Target, a C-type lysozyme inhibitor domain-containing protein from Dyella (possibly one domain of it): MRIVLLILPMLAGTAAMAETPFLPPVPITDARVVDYRCHAGKSLQVAYYNQRGGQSFARMTVKNEALLFVDTIAASGVKYVAGPYAWWTKGEHGDLYDMTAGPNAAPLIAGCSAMPGK

Starting binder, a 125-residue nanobody, numbered sequentially rather than by an antibody scheme: QVQLVESGGGVVQPGRSLRLSCAASGSISNIAEMGWYRQAPGKQRELVASILEIFNNTNYADSVKGRFTISRDNSKNTMYLQMNSLKPEDTAVYYCYALLFRSSTVPDDNNNNYWGQGTQVTVSS

Backbone model:
Amino acid sequence: MRIVLLILPMLAGTAAMAETPFLPPVPITDARVVDYRCHAGKSLQVAYYNQRGGQSFARMTVKNEALLFVDTIAASGVKYVAGPYAWWTKGEHGDLYDMTAGPNAAPLIAGCSAMPGK
Amino acid sequence: QVQLVESGGGVVQPGRSLRLSCAASGSISNIAEMGWYRQAPGKQRELVASILEIFNNTNYADSVKGRFTISRDNSKNTMYLQMNSLKPEDTAVYYCYALLFRSSTVPDDNNNNYWGQGTQVTVSS
């Protein structure tokens, strides 16, 4: 009985190029890092990016995963979304929600206030 | 504050390649974006390529997509532009730029954009 060892040639290696996150080719006009102190001794660091023409992004780590949030329409403040998460800011305050937890669930990270510069 | 030094420009024949480098020094821990603009004689400065700190996300002008590749070596604080299949219309002065994050602890209106002095790229037969 002869066993034929099949050497699989190789991996396609094109997945990264097909699904790379794309920002429009519009310059970033401002960028800012904000440190937040939150309830229950939690903290959150958010990097904000603004493009010419008003599109805004927020970068933060959620559950050990760096995520890029995109701003969206909100009744008040600024709401940023990434997958199941929403970061909702009003002035210097914000809450992080898991939108799959239902409309009455407590925020995943609550009561965040921007740490003052002085 | 931040100094940007371009290198790698020159004169090449059409279809050839060049690699530009941009070395950043100074207060560089807060770079949010780096990239390249170019300016041909009598024309306005235009974006060529950029790379963001976040996920190393890249943007390209339509005129260079598939021919140019931007990359970054964080260990050397150096950004590169690999320019393949060069055409006469790529002839320009190429400027490196950097955008820094503003600090929430320092209230100022200071410019957070920095530019290099430029390097000439000439593509001619």

The site spans the target's loop and strand from Phe22 to Val34, strand residues such as Tyr49 and Arg59, and the region around Glu92 and the C-terminal tail. The starting design has no reliable pose on it. Every structure and binding verdict here is a computer prediction, and none is measured.

The first trial, Ile54→Leu in the binder's CDR2, outperforms the starting design in silico. A defined pose appears, with Leu54 resting against the target's Tyr49, Arg59 and Leu68. The two side chains are isomers, so the advantage presumably comes from shape: leucine branches farther from the backbone. This becomes the best design so far.

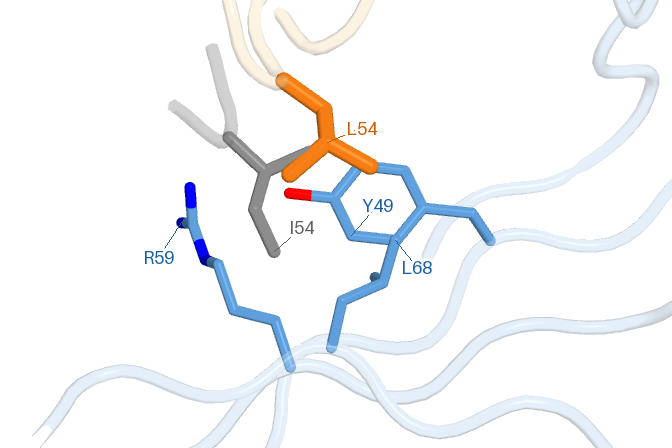
Ile54→Leu beside the target's Tyr49, Arg59 and Leu68, with the old side chain gray, the new one orange and target residues blue. Each close-up shows one of several predicted models, with close polar atoms joined by dashes; only those that persist from model to model count as bonds in the text.

With Leu100→Asn + Arg102→Asn in CDR3, the modelled interaction gets weaker, and the pose becomes uncertain. Leu100 only grazes the target's Ala31, whereas Arg102 forms a salt bridge with the target's Asp30 and backbone hydrogen bonds with Ala31 and Val33. Losing arginine is the likelier cause, though it is not tested alone. Both changes are dropped.

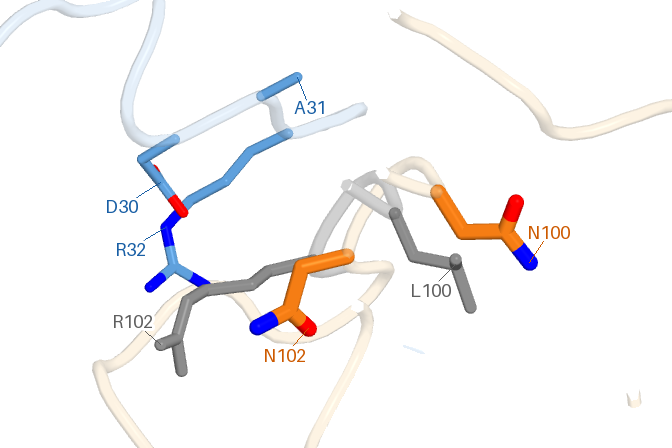
Leu100→Asn + Arg102→Asn near the target's Asp30, Ala31 and Arg32.

Ser50→Gln in CDR2 underperforms in silico and is set aside. Neither side chain holds a steady contact with the target. In CDR3, Ser103 and Ser104 pick up contacts while Thr105 loses the target's Val34, which does not clearly explain the decline.

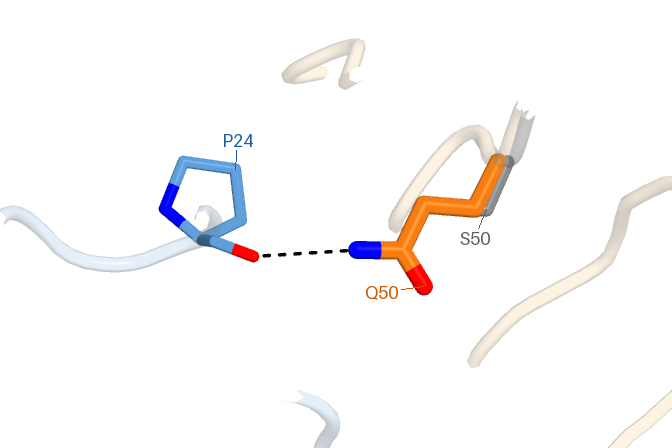
Ser50→Gln near the target's Pro24, with the old binder laid onto the new pose.

Asn59→Trp + Ser103→Arg makes the modelled interaction stronger, and both are kept. Where Asn59 touches only the target's Pro25, tryptophan covers Pro25, Val26 and Pro27 and hydrogen-bonds to the Pro25 backbone. A broad aromatic ring is a natural partner for prolines. Arg103 replaces glancing contacts with packing on the target's Val33 and a salt bridge to Asp35. Either change could be responsible.

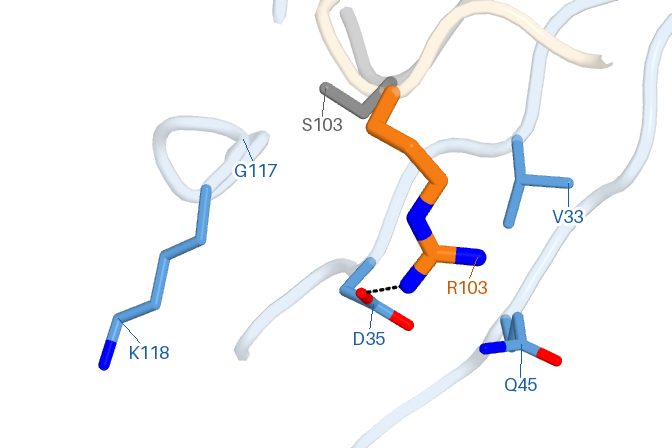
Ser103→Arg with the target's Val33, Asp35, Gln45, Gly117 and Lys118.

Next, Asn57→Phe in CDR2 underperforms the best design so far in silico. The ring keeps asparagine's contact with the target's Leu23 and adds Leu68, so the contacts offer no explanation. Asn57 stays.

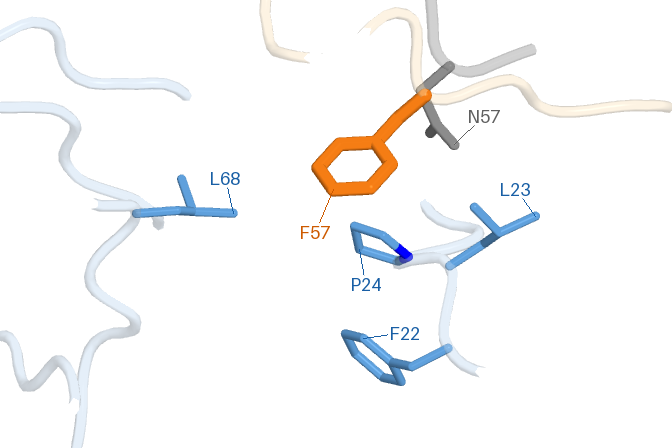
Asn57→Phe among the target's Phe22, Leu23, Pro24 and Leu68.

The modelled interaction gets much weaker with Leu52→Phe + Leu54→Tyr, and no reliable pose survives. Before the changes, Leu52 lies against the target's Ile28 and Tyr49, and Leu54 against Leu23, Tyr49, Arg59 and Leu68. Two aromatic rings may be too bulky for this patch, although one alone could be at fault. The leucines remain.

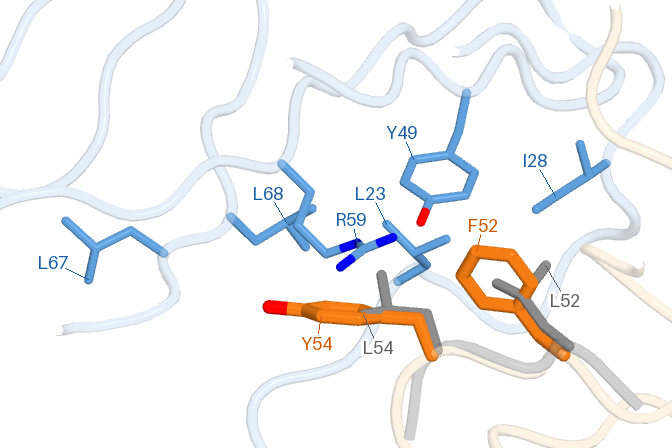
Leu52→Phe + Leu54→Tyr with target residues including Ile28, Tyr49, Arg59 and Leu68.

Glu53→Tyr + Leu54→Gln + Arg103→Trp + Ser104→Asp underperforms by a wide margin in silico, again leaving the pose unresolved. The changes remove two salt bridges, from Glu53 to the target's Arg59 and from Arg103 to its Asp35. They also put a polar amide where Leu54 packs, and replace a serine that hydrogen-bonds with the target's Arg32. The blame cannot be divided, and all four are discarded.

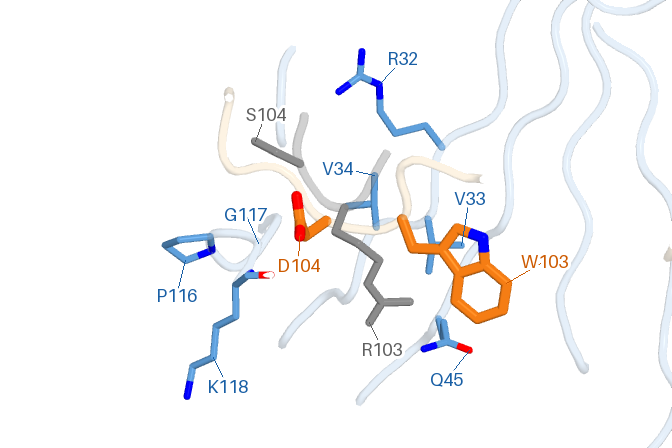
Arg103→Trp + Ser104→Asp near the target's Arg32, Val33, Val34 and Pro116, with the variant laid onto the earlier design's pose.

For Phe101→Met in CDR3, the modelled interaction is much weaker. Methionine reaches the same target residues, Ala31, Arg32, Val33 and Tyr49, while the binder's Trp59 slips off the target's Pro27. A flat, rigid ring probably fills this space better than a flexible chain with the same neighbours. Phe101 is retained.

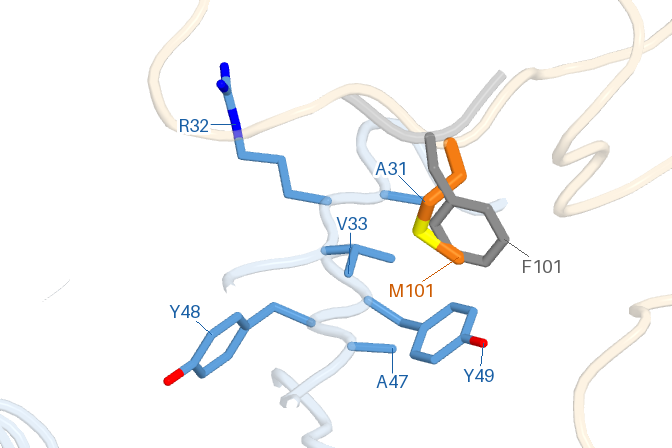
Phe101→Met against target residues including Ala31, Arg32, Val33 and Tyr49.

Leu100→Ile + Arg102→Asp underperforms in silico and is not adopted. Isoleucine, like leucine, merely brushes the target's Ala31. Asp102 preserves the backbone hydrogen bonds and gains a salt bridge with the target's Arg32, but now faces the like-charged Asp30. Arginine has the opposite arrangement, so pairing with Asp30 may be worth more at this position.

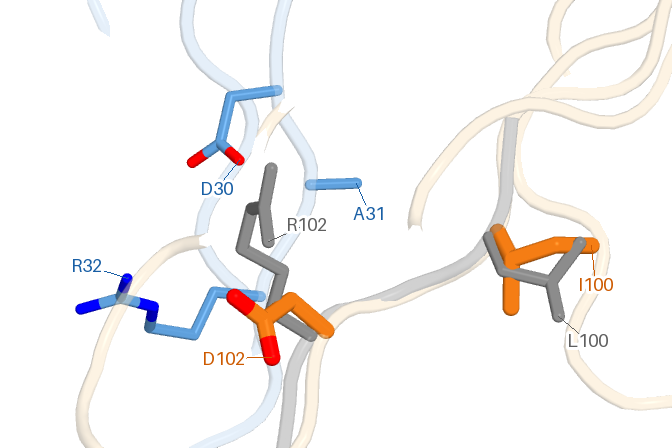
Leu100→Ile + Arg102→Asp beside the target's Asp30, Ala31 and Arg32.

Leu100→Pro leaves the modelled interaction about the same. Proline is just as peripheral to the target's Ala31. Elsewhere, the binder's Leu99 gains the target's Thr29, and Trp59 loses its hydrogen bond. Leu100 stays, but its apparent tolerance supports the suspicion that replacing Arg102 is what hurts in the earlier pairs.

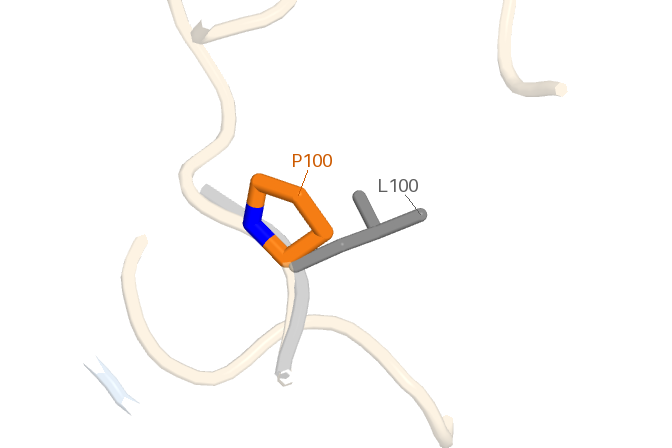
Leu100→Pro, with no target residue close enough to be drawn.

Phe55→Gln + Ser104→Asn outperforms the best design so far in silico and replaces it. Position 55 gives up its contact with the target's Pro21. Asn104 keeps serine's hydrogen bond with the target's Arg32, adds others to the backbone of Val33, Asp35 and Pro116, and lies against Pro116 and Gly117. Linking the target's strand and tail plausibly explains the gain, though Gln55 may contribute.

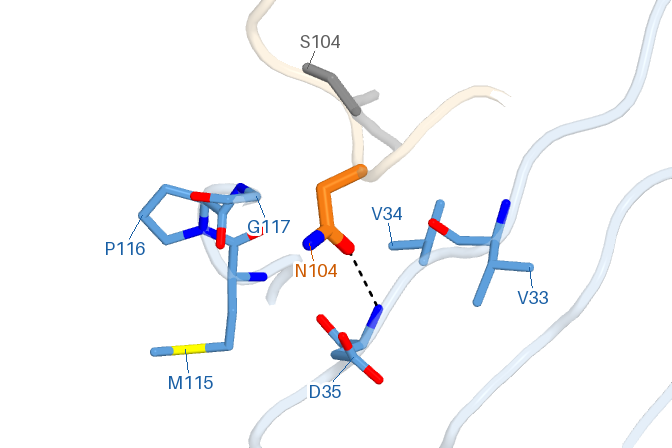
Ser104→Asn near target residues including Val33, Asp35, Pro116 and Gly117, with the old binder laid onto the new pose.

With Thr105→Phe, the modelled interaction gets stronger. Threonine touches the target's Glu92 and Ala114, and phenylalanine extends that footprint to Arg32 and Val34. The larger side chain seems to use space that threonine leaves empty, and it is carried forward.

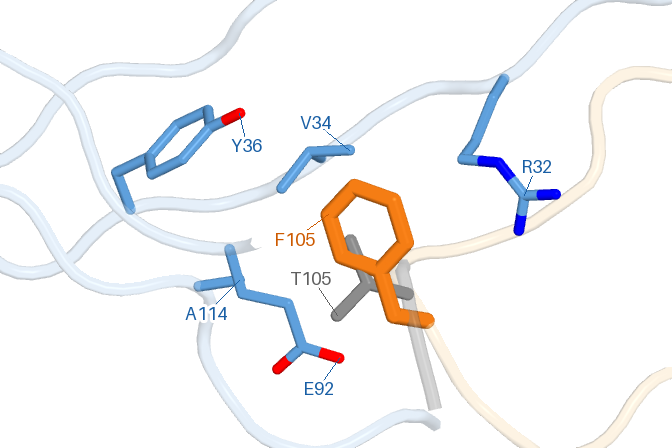
Thr105→Phe among the target's Arg32, Val34, Tyr36, Glu92 and Ala114.

Glu33→Ala + Ser50→Gln + Phe105→Arg + Val106→Thr outperforms that design in silico, and all four are kept. In CDR1, Ala33 still touches the target's Ile28 but gives up glutamate's contact with Pro27 and its hydrogen bond to the Ile28 backbone. Gln50 takes over both roles. Arg105 trades the ring's broad packing for a salt bridge with the target's Glu92 and contact with Pro116, while Thr106 touches Gly117 as valine does. Arg103 loses its bridge to the target's Asp35. This trial alone cannot assign the credit.

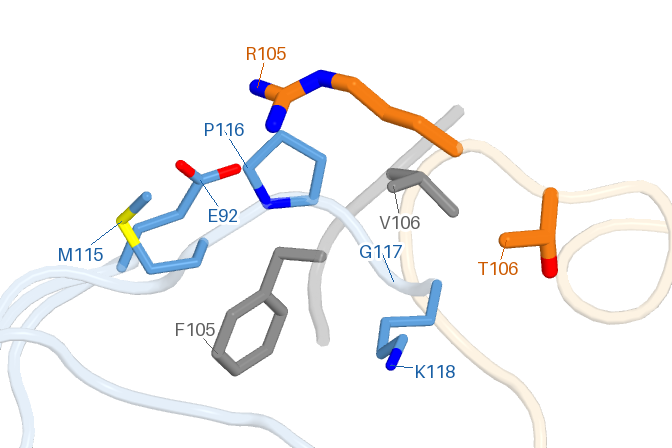
Phe105→Arg + Val106→Thr near target residues including Glu92, Pro116 and Gly117, with the old binder laid onto the new pose.

Ala32→Tyr in CDR1 makes the modelled interaction much weaker. Alanine only skims the target's Ile28 and Ala31, while tyrosine presses on both, reaches Asp30 and hydrogen-bonds to the Thr29 and Asp30 backbone. However, the binder's Ala33 loses the target's Ile28, and Leu99 loses Ile28 and Asp30. The ring appears to crowd out its neighbours, so alanine stays.

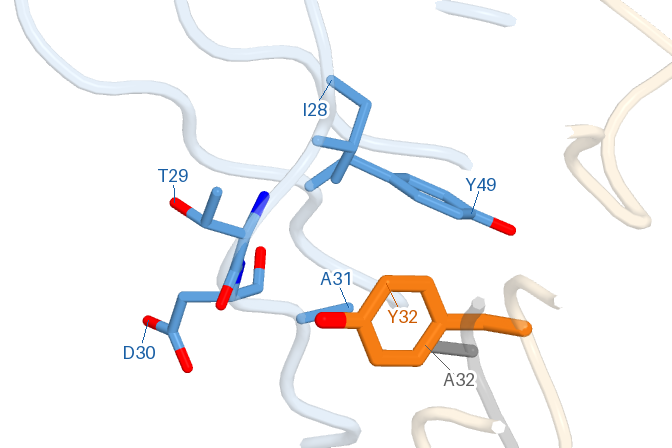
Ala32→Tyr with the target's Ile28, Thr29, Asp30, Ala31 and Tyr49.

Leu54→Asp + Gln55→Lys + Phe101→Leu + Asp109→Asn underperforms heavily in silico. Asp54 abandons the target's Tyr49 and Arg59, Leu101 no longer reaches Tyr49, and neutral Asn109 forfeits a salt bridge with the target's Arg32. Lys55 loses a faint touch on the target's Phe22. Several losses could contribute, and none of the changes is kept.

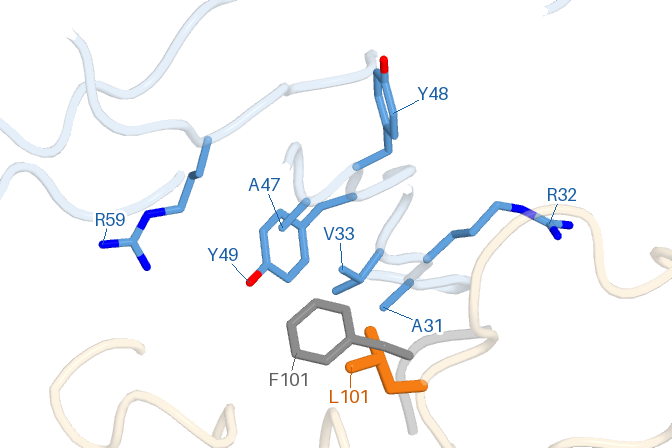
Phe101→Leu among target residues including Ala31, Arg32, Val33 and Tyr49.

Reverting with Gln50→Ser leaves the modelled interaction much weaker, so glutamine stays. Serine scarcely reaches the target's Pro27 and makes no hydrogen bond to the Ile28 backbone. This isolates Gln50 as valuable here, although it hurts in the third trial. Context is the likely reason: Ala33 may leave it room that Glu33 does not, though other positions also differ.

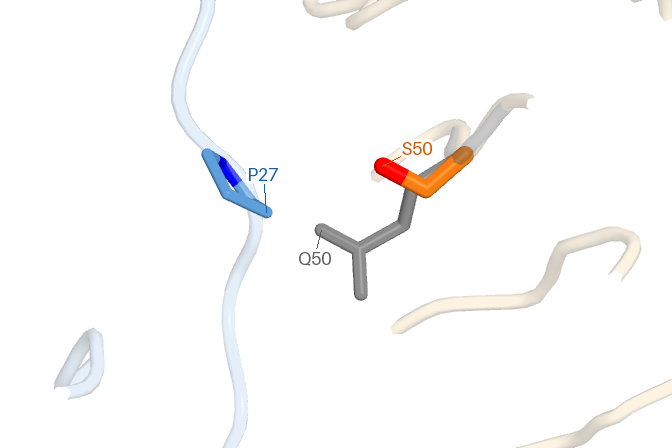
Gln50→Ser beside the target's Pro27, with the old binder laid onto the new pose.

The best design overall comes from the thirteenth trial. It has a confidently predicted interface, far outperforms the start in silico, and carries Glu33→Ala + Ser50→Gln + Ile54→Leu + Phe55→Gln + Asn59→Trp + Ser103→Arg + Ser104→Asn + Thr105→Arg + Val106→Thr.

Its sequence: QVQLVESGGGVVQPGRSLRLSCAASGSISNIAAMGWYRQAPGKQRELVAQILELQNNTWYADSVKGRFTISRDNSKNTMYLQMNSLKPEDTAVYYCYALLFRRNRTPDDNNNNYWGQGTQVTVSS

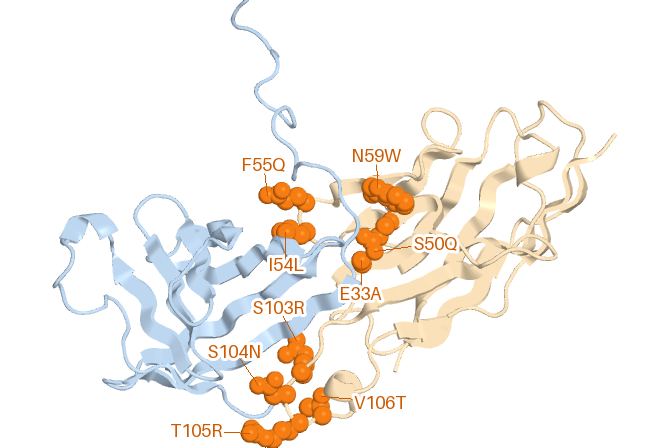
The final complex, with the target pale blue, the binder pale orange and side chains that differ from the start as orange spheres.

The predictions favor a binder that fits closely over this target's Val26–Ile28 loop and Tyr49 patch. That means leucines at binder positions 52 and 54, phenylalanine at 101, tryptophan at 59 supported by Leu47, and Leu99 against the target's Ile28–Asp30. Position 32 should stay small, and with alanine at 33, glutamine at 50 can hydrogen-bond to the target's Ile28 backbone.

In CDR3, they favor backbone pairing with the target's strand and complementary charges: binder Arg102 with target Asp30, Asp109 with Arg32, and Arg105 with Glu92. Asn104 links the target's strand to its tail, while binder position 100 looks forgiving.

The changes to avoid are tyrosine at 32, phenylalanine at 57 and methionine at 101. On evidence from combined changes only, the predictions also discourage aromatic rings at 52 and 54, polar residues at 54, leucine at 101 and giving up Arg102.